User: Which surface of this bacterial plasmid stabilization system protein does the antibody Fv cover?

Target: MRIVWTRSALRDAYAQADYIARSNPLAAARLLEDLLDAADGLVLFPDRGRPGRNGTRELTLVPPFVMVYAVDRAAGEVRVLRVWHGAQQH

Starting Fv: VH: EVQLVESGGGVVQPGGSLRLSCAASGFTLSKYDMSWIRQAPGKGLEWVSGIDGGIDKIYYRDSVKGRFTISRDNSRKTLYLQMNSLRAEDTAVYYCARGIEGYVGEPDYDYWGQGTTVTVSS VL: DIVMTQTPLSLPVTPGEPASISCRSNQDFLGFAGFGFIEWYLQKPGQSPRLLIYKVSKRSSGVPDRFSGSGAGTDFTLRISRVEAEDVGVYYCMQIRSTPDTFGQGTKVDIK

The predicted pose of the binder on its target:
Amino acid sequence: MRIVWTRSALRDAYAQADYIARSNPLAAARLLEDLLDAADGLVLFPDRGRPGRNGTRELTLVPPFVMVYAVDRAAGEVRVLRVWHGAQQH
Amino acid sequence: EVQLVESGGGVVQPGGSLRLSCAASGFTLSKYDMSWIRQAPGKGLEWVSGIDGGIDKIYYRDSVKGRFTISRDNSRKTLYLQMNSLRAEDTAVYYCARGIEGYVGEPDYDYWGQGTTVTVSS
Amino acid sequence: DIVMTQTPLSLPVTPGEPASISCRSNQDFLGFAGFGFIEWYLQKPGQSPRLLIYKVSKRSSGVPDRFSGSGAGTDFTLRISRVEAEDVGVYYCMQIRSTPDTFGQGTKVDIK
Repeated sequence: MRIVWTRSALRDAYAQADYIARSNPLAAARLLEDLLDAADGLVLFPDRGRPGRNGTRELTLVPPFVMVYAVDRAAGEVRVLRVWHGAQQH
Repeated sequence: EVQLVESGGGVVQPGGSLRLSCAASGFTLSKYDMSWIRQAPGKGLEWVSGIDGGIDKIYYRDSVKGRFTISRDNSRKTLYLQMNSLRAEDTAVYYCARGIEGYVGEPDYDYWGQGTTVTVSS
Repeated sequence: DIVMTQTPLSLPVTPGEPASISCRSNQDFLGFAGFGFIEWYLQKPGQSPRLLIYKVSKRSSGVPDRFSGSGAGTDFTLRISRVEAEDVGVYYCMQIRSTPDTFGQGTKVDIK
């Protein structure tokens, strides 16, 4: 299993970090590392997240953020699709 | 093999409408982030609109917001750009694109169509 | 919106010599470790654009190793170590950090 970040997911992660960086640049950098680490853990545990809509899953290991991902077992991929704040469900 | 083929360009008067189509093959259209990018004659590239591959969230550049609508029909494997209230400054070649994805260890490519020409003139 | 400013806009070159193109953003959040948001494209005459560099510094498949990308903060550079005749075209940087995605103005590379 390998981790693929879509352009939208990368953009989402950065936008969340950018918002935090306005008042706390170190916390913003830590957020980005935590999100990368959480996604990397899906290599061994792809079903760790809760079921989401349209066959996606949601990982909540980095509160308050939700990482939306899909498992493509045929391709051997875990696809990180979006990252959003839990209060702003999409 | 991944292919993107645009169509639907033409000559229209200001205030007119066109619908561009992008026929996608070789991949599951609904799973990928897709964009429309345009290039006015003799000018640079300009991103117009995008749609994400997860939840179909849609984005526009400000100058087209409210006038252009991106959509996709996954059963027909086609991405659309509905263009209303066209202006002279919308004259361009319009490209459909699937951008490269990050954090991948396999060979990585972007994919662009050949473009379709939209001319807005009286 | 993030504005990307390329310099120079026109770059005449002699084959065999190095070339550099600069791209500067108006915002300082590009190039975070682990997330690269700068891409470089080449549009050869009469063709659609094609990706050269992504994640600031990674070459797309099939791109010769004479092309390299670098940068951090607000300043990014595409370098061609030895320009060849086939490298003629217009080069664009692009940021994908924030929507709307934005391109630089383009740098036209021509043979002297």

Expert: It covers a helical face, mainly through light-chain loops, and an adjoining strand through the heavy chain. All structures and binding outcomes here are computed predictions, not assay results. Numbering runs sequentially along each chain, and each mutant is built on and compared with the baseline, the best design so far.

User: How does light-chain F29→Y compare with the starting Fv?

Expert: It probably matches it, so the baseline stays. Either ring at this CDR-L1 position rests against target Y14, and the added hydroxyl appears to contribute little.

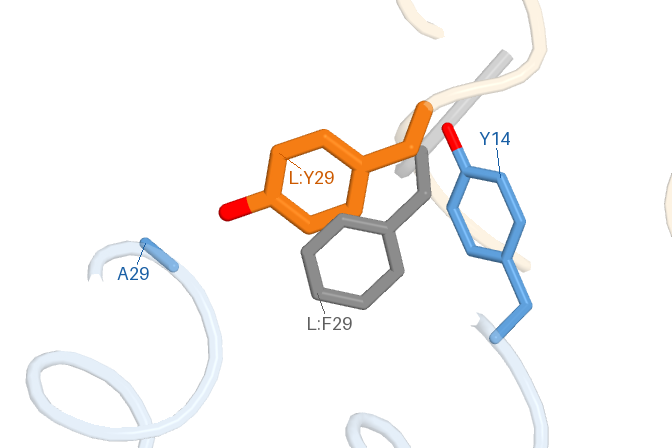
Light-chain F29→Y near target Y14 and A29, with the old binder overlaid on the new pose, the old side chain gray, the new orange and target residues blue. Here and below, any dashes link polar atoms that lie close in one sampled model; the description keeps to bonds found in a majority of the models.

User: Would heavy-chain Y32→W/I55→E count as affinity maturation?

Expert: No, predicted affinity erodes sharply. In the baseline, heavy-chain Y32 has no steady contact, while I55 in CDR-H2 lies against target R82. The mutant cannot be placed reliably, so contacts cannot explain the loss, and neither substitution can be singled out.

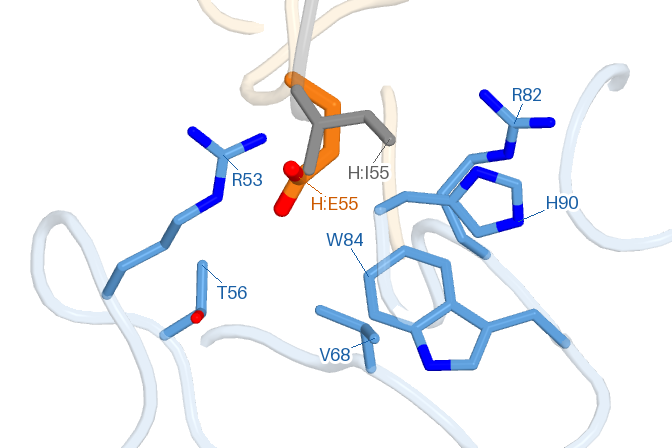
Heavy-chain I55→E overlaid on the earlier pose, near target T56, R82 and W84.

User: What is the expected outcome of light-chain R97→P?

Expert: Probably diminished binding. Proline in CDR-L3 still touches target Y14 but cannot replace arginine's salt bridge to target D18, a likely cause. Light-chain F37 and I96 also lose packing, and a new bridge from heavy-chain D33 to target R7 does not compensate.

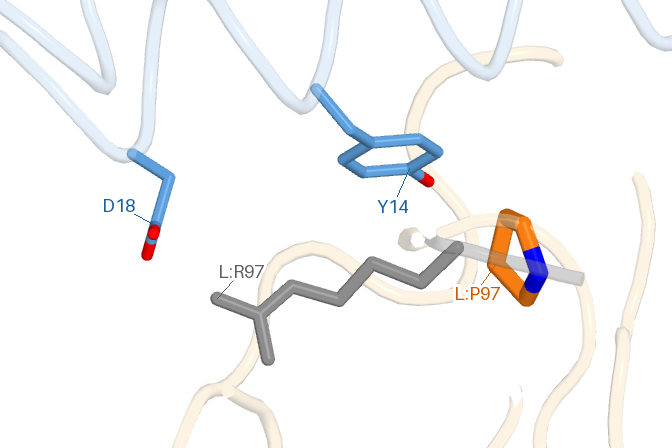
Light-chain R97→P beside target Y14 and D18.

User: Does heavy-chain G99→E affect recognition of the target?

Expert: Predicted recognition is essentially unaffected. Where glycine has no steady contact, this CDR-H3 glutamate forms a salt bridge with target R7. However, the pose shifts, trading other contacts in a way that may cancel any benefit. The baseline keeps glycine.

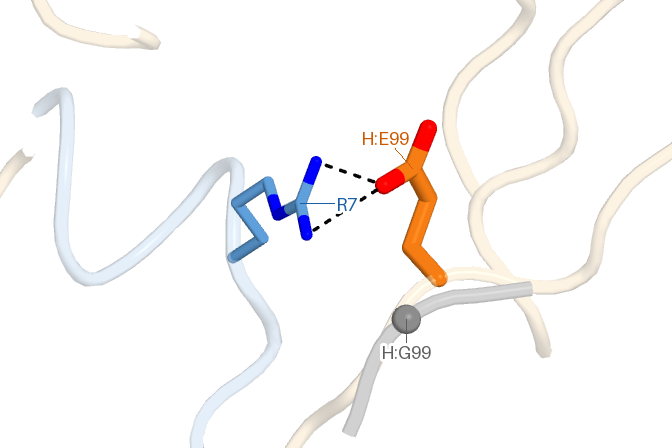
Heavy-chain G99→E beside target R7.

User: Is light-chain F29→G/F35→Y a gain or a loss?

Expert: Seemingly a loss in modelled binding. Glycine gives up the contact with target Y14, and in a shifted pose the ring at light-chain 35 moves from target W5 and L10 to L36. CDR-L1 may lose aromatic support, though either substitution could be responsible.

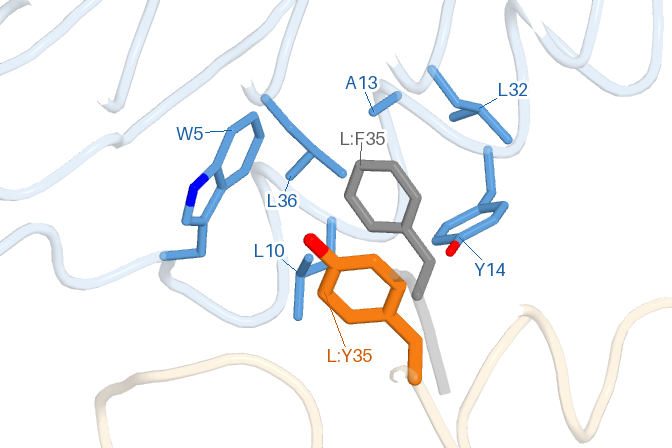
Light-chain F35→Y among target W5, L10, Y14 and L36.

User: How does light-chain S98→N/D101→T fare against the baseline?

Expert: It probably underperforms. Light-chain S98 has no steady partner, but D101 pairs with target R11, and threonine lacks the charge for that. This explanation is tentative, since both positions change and the mutant's pose is uncertain.

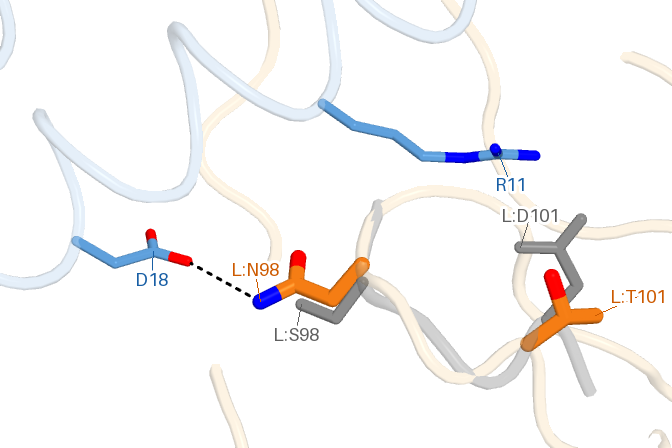
Light-chain S98→N/D101→T near target R11 and D18.

User: Would heavy-chain K57→P mature affinity?

Expert: No, predicted affinity stays flat, and the baseline stands. The CDR-H2 lysine lies against target R82, bringing two positive charges together. Proline removes both the packing and the repulsion, which may offset each other.

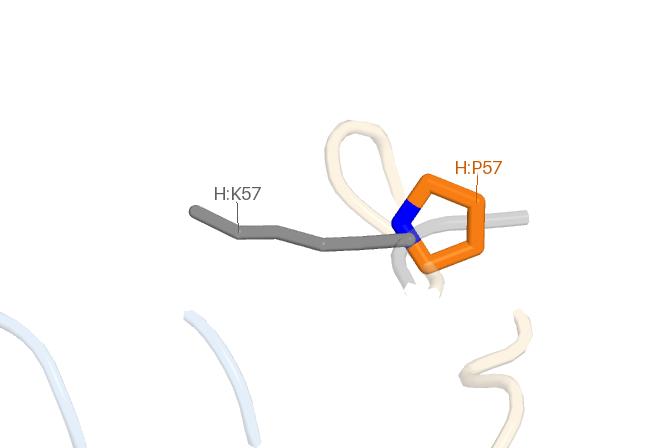
Heavy-chain K57→P, with the old binder overlaid on the new pose and no target residue close enough to draw.

User: What should I expect from light-chain A33→R/I96→F?

Expert: Probably improved binding, and this becomes the baseline. Alanine only grazes target L36, whereas arginine packs against it and forms a salt bridge with target E33. Phenylalanine keeps isoleucine's contact with target R7 and adds a backbone hydrogen bond to target R11. Light-chain F35 lets go of target W5. Either substitution, or both, could supply the gain.

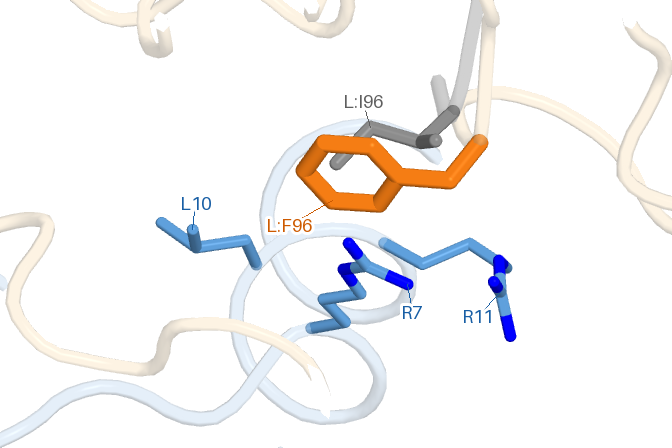
Light-chain I96→F beside target R7, L10 and R11.

User: Does light-chain R97→L affect recognition?

Expert: Yes, predicted recognition is compromised. Leucine preserves packing against target Y14 but loses the bridge to target D18. Since proline does the same, the missing charge seems a better explanation than proline's rigidity alone.

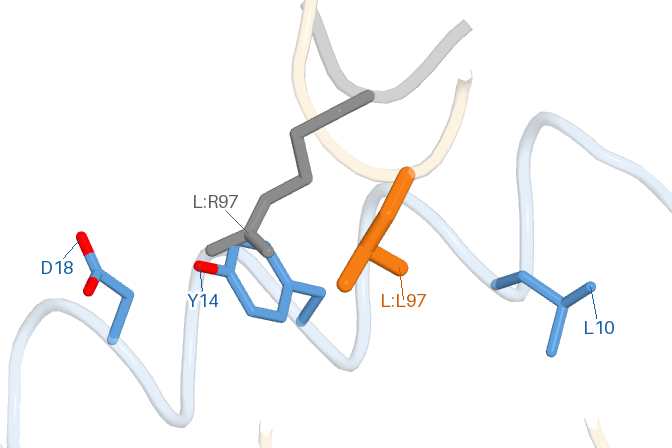
Light-chain R97→L near target L10, Y14 and D18.

User: Is light-chain G31→N a gain or a loss?

Expert: Seemingly a loss in predicted binding. Both residues merely brush target Y14, so local contacts do not explain it. CDR-L1 may need glycine's backbone freedom, and heavy-chain E101 also moves near the similarly charged target E77.

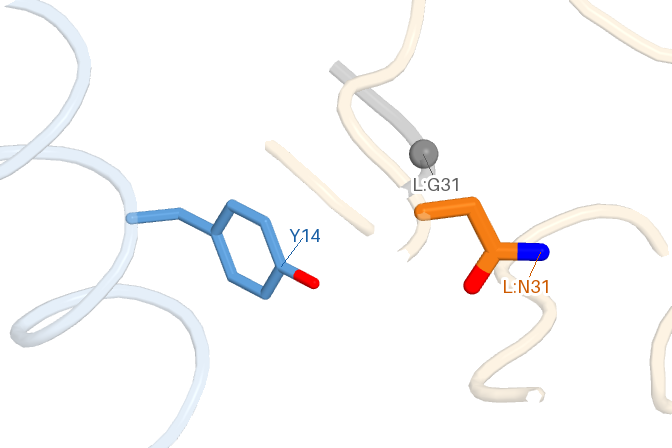
Light-chain G31→N beside target Y14.

User: How does heavy-chain V104→F compare with the baseline?

Expert: It probably outperforms it by a wide margin and becomes the new baseline. Valine in CDR-H3 reaches only target W5, while phenylalanine spans target W5, L10 and L36. The larger ring appears to fill a hydrophobic patch where strand and helices meet.

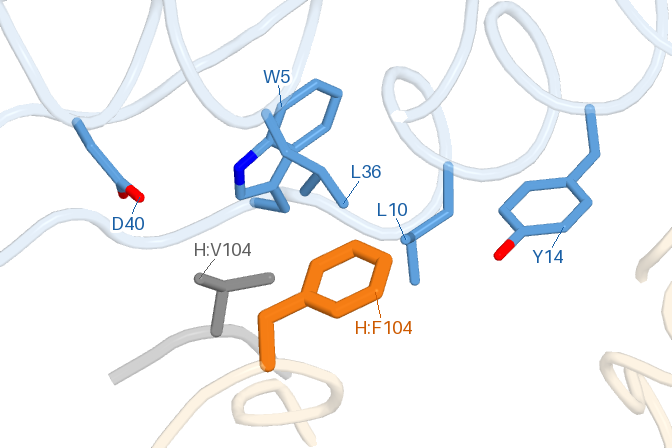
Heavy-chain V104→F among target W5, L10, Y14 and L36.

User: Would light-chain R97→P mature affinity on this baseline?

Expert: No, computed affinity falls steeply. Proline touches target Y14, but the bridge to target D18 disappears and the pose shifts. Heavy-chain K31 and Y32 leave target R79, and new heavy-chain bridges to target R7 and D12 do not rescue the mutant. The arginine seems to help hold the Fv in position.

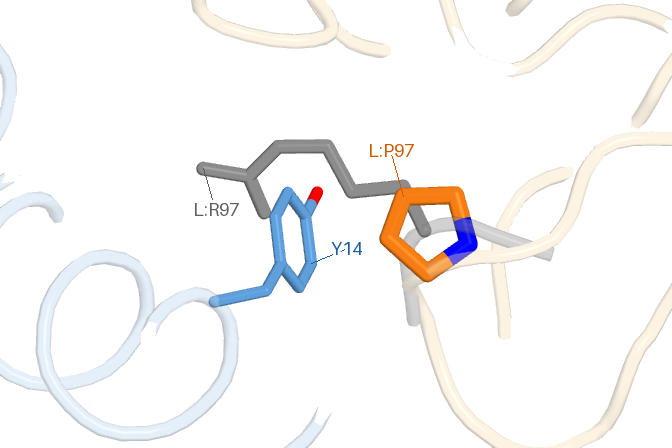
Light-chain R97→P beside target Y14, with the old binder overlaid on the new pose.

User: What is the expected outcome of heavy-chain D33→E/G54→D?

Expert: Probably much weaker binding. The CDR-H1 aspartate hydrogen-bonds to target S8, including its backbone, whereas the longer glutamate lies against target R7 instead. In CDR-H2, aspartate packs against target L81, which glycine only skims, and heavy-chain I55 loses target W84. Lost hydrogen bonds or crowding could be responsible, but the effects are not separated.

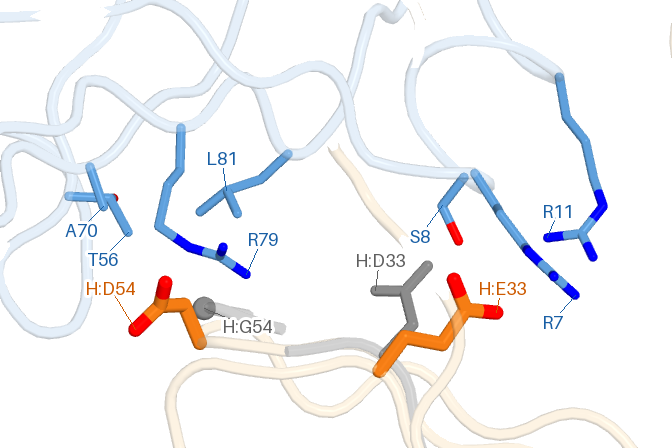
Heavy-chain D33→E/G54→D near target R7, S8, T56 and L81.

User: Does heavy-chain K57→R affect recognition?

Expert: Predicted recognition is about the same, so lysine stays. Arginine gains a salt bridge to target D12 but remains near the positive target R82. Heavy-chain D52 loses its bridge to that residue and heavy-chain I55 leaves target W84, suggesting an even trade.

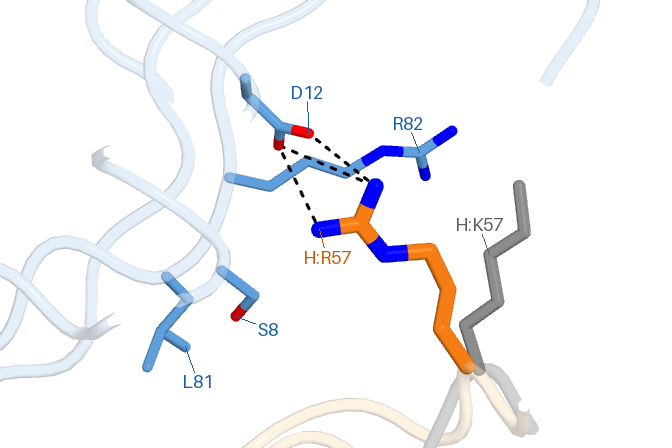
Heavy-chain K57→R near target S8, D12, L81 and R82.

User: Is light-chain F32→E a gain or a loss?

Expert: Seemingly a loss in computed binding. The CDR-L1 ring nestles among target A17, A21, A28, A29 and L32, with a backbone hydrogen bond to target D18. Glutamate forfeits these contacts and puts a negative charge near that aspartate, apparently a poor fit for this largely nonpolar spot.

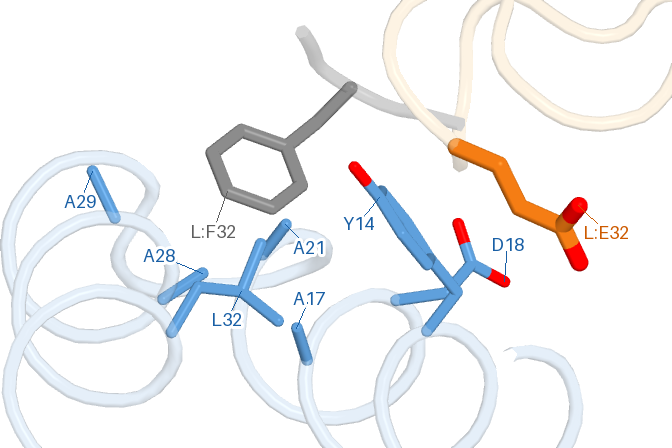
Light-chain F32→E among target A17, D18, A21, A28, A29 and L32.

User: How does heavy-chain K31→R fare against the baseline?

Expert: It probably outperforms it and is carried forward. Arginine in CDR-H1 retains lysine's backbone hydrogen bond to target R79, adds a hydrogen bond to the backbone of target N54 and rests against target A70. The charge is unchanged, so reach and hydrogen bonding likely matter. Light-chain R33 also regains its bridge to target E33, absent from the preceding baseline.

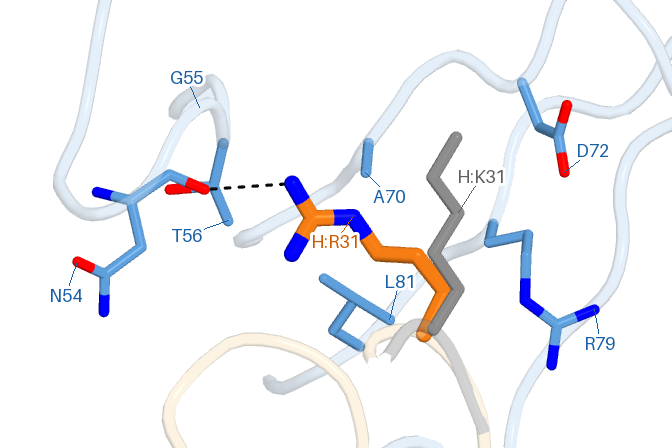
Heavy-chain K31→R near target N54, A70 and R79.

User: Would heavy-chain R31→V/G99→Y count as affinity maturation?

Expert: No, predicted affinity stays level, and the baseline is kept. Valine gives up target N54 and A70 but keeps the backbone bond to target R79 and packs against it. Tyrosine leans on target R7, which glycine hardly reaches. The added packing may balance the losses, which include the bridge to target E33.

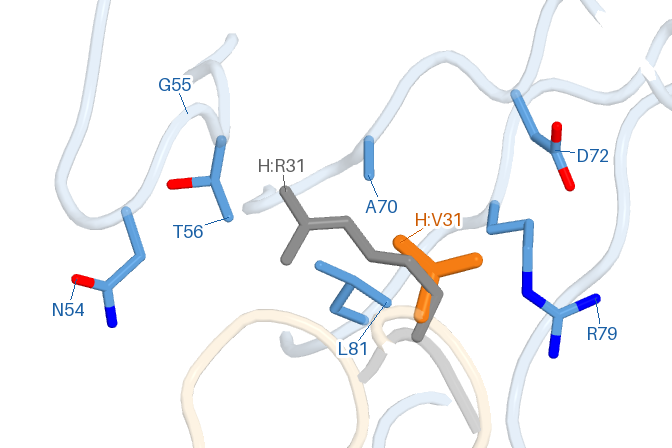
Heavy-chain R31→V near target N54, A70 and R79.

User: Which design is best overall, and what does this target want from a binder?

Expert: The best carries heavy-chain K31→R/V104→F and light-chain A33→R/I96→F. It is predicted to bind far better than the start, with a confidently modelled interface.

Final Fv: VH: EVQLVESGGGVVQPGGSLRLSCAASGFTLSRYDMSWIRQAPGKGLEWVSGIDGGIDKIYYRDSVKGRFTISRDNSRKTLYLQMNSLRAEDTAVYYCARGIEGYFGEPDYDYWGQGTTVTVSS VL: DIVMTQTPLSLPVTPGEPASISCRSNQDFLGFRGFGFIEWYLQKPGQSPRLLIYKVSKRSSGVPDRFSGSGAGTDFTLRISRVEAEDVGVYYCMQFRSTPDTFGQGTKVDIK

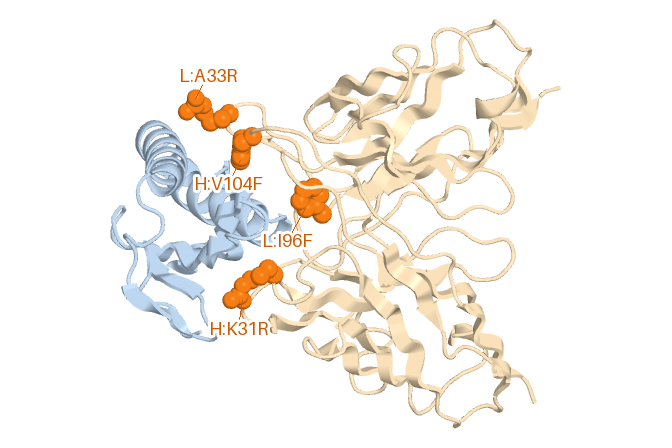
The final complex, with the target pale blue, the binder pale orange and side chains that differ from the start as orange spheres.

The predictions favor aromatic rings on the target's hydrophobic patches. Heavy-chain F104 over target W5, L10 and L36 is the clearest single gain. Light-chain F32 covers target A28, A29 and L32, while light-chain F35 and F37 cover target L10 and Y14.

Around these rings, they favor matched polar partners. Light-chain R97 opposite target D18 has the strongest support. The model also pairs light-chain D101 with target R11, light-chain R33 with target E33 and heavy-chain D33 with target S8, and sets light-chain F96 against target R7, though none of these is varied alone. At heavy-chain 31, arginine is preferred to lysine.

They disfavor removing the charge at light-chain 97, putting glutamate at light-chain 32 or swapping light-chain G31 for asparagine. Heavy-chain 57 and 99 appear more tolerant, but a new salt bridge at either comes with losses elsewhere and no clear predicted gain.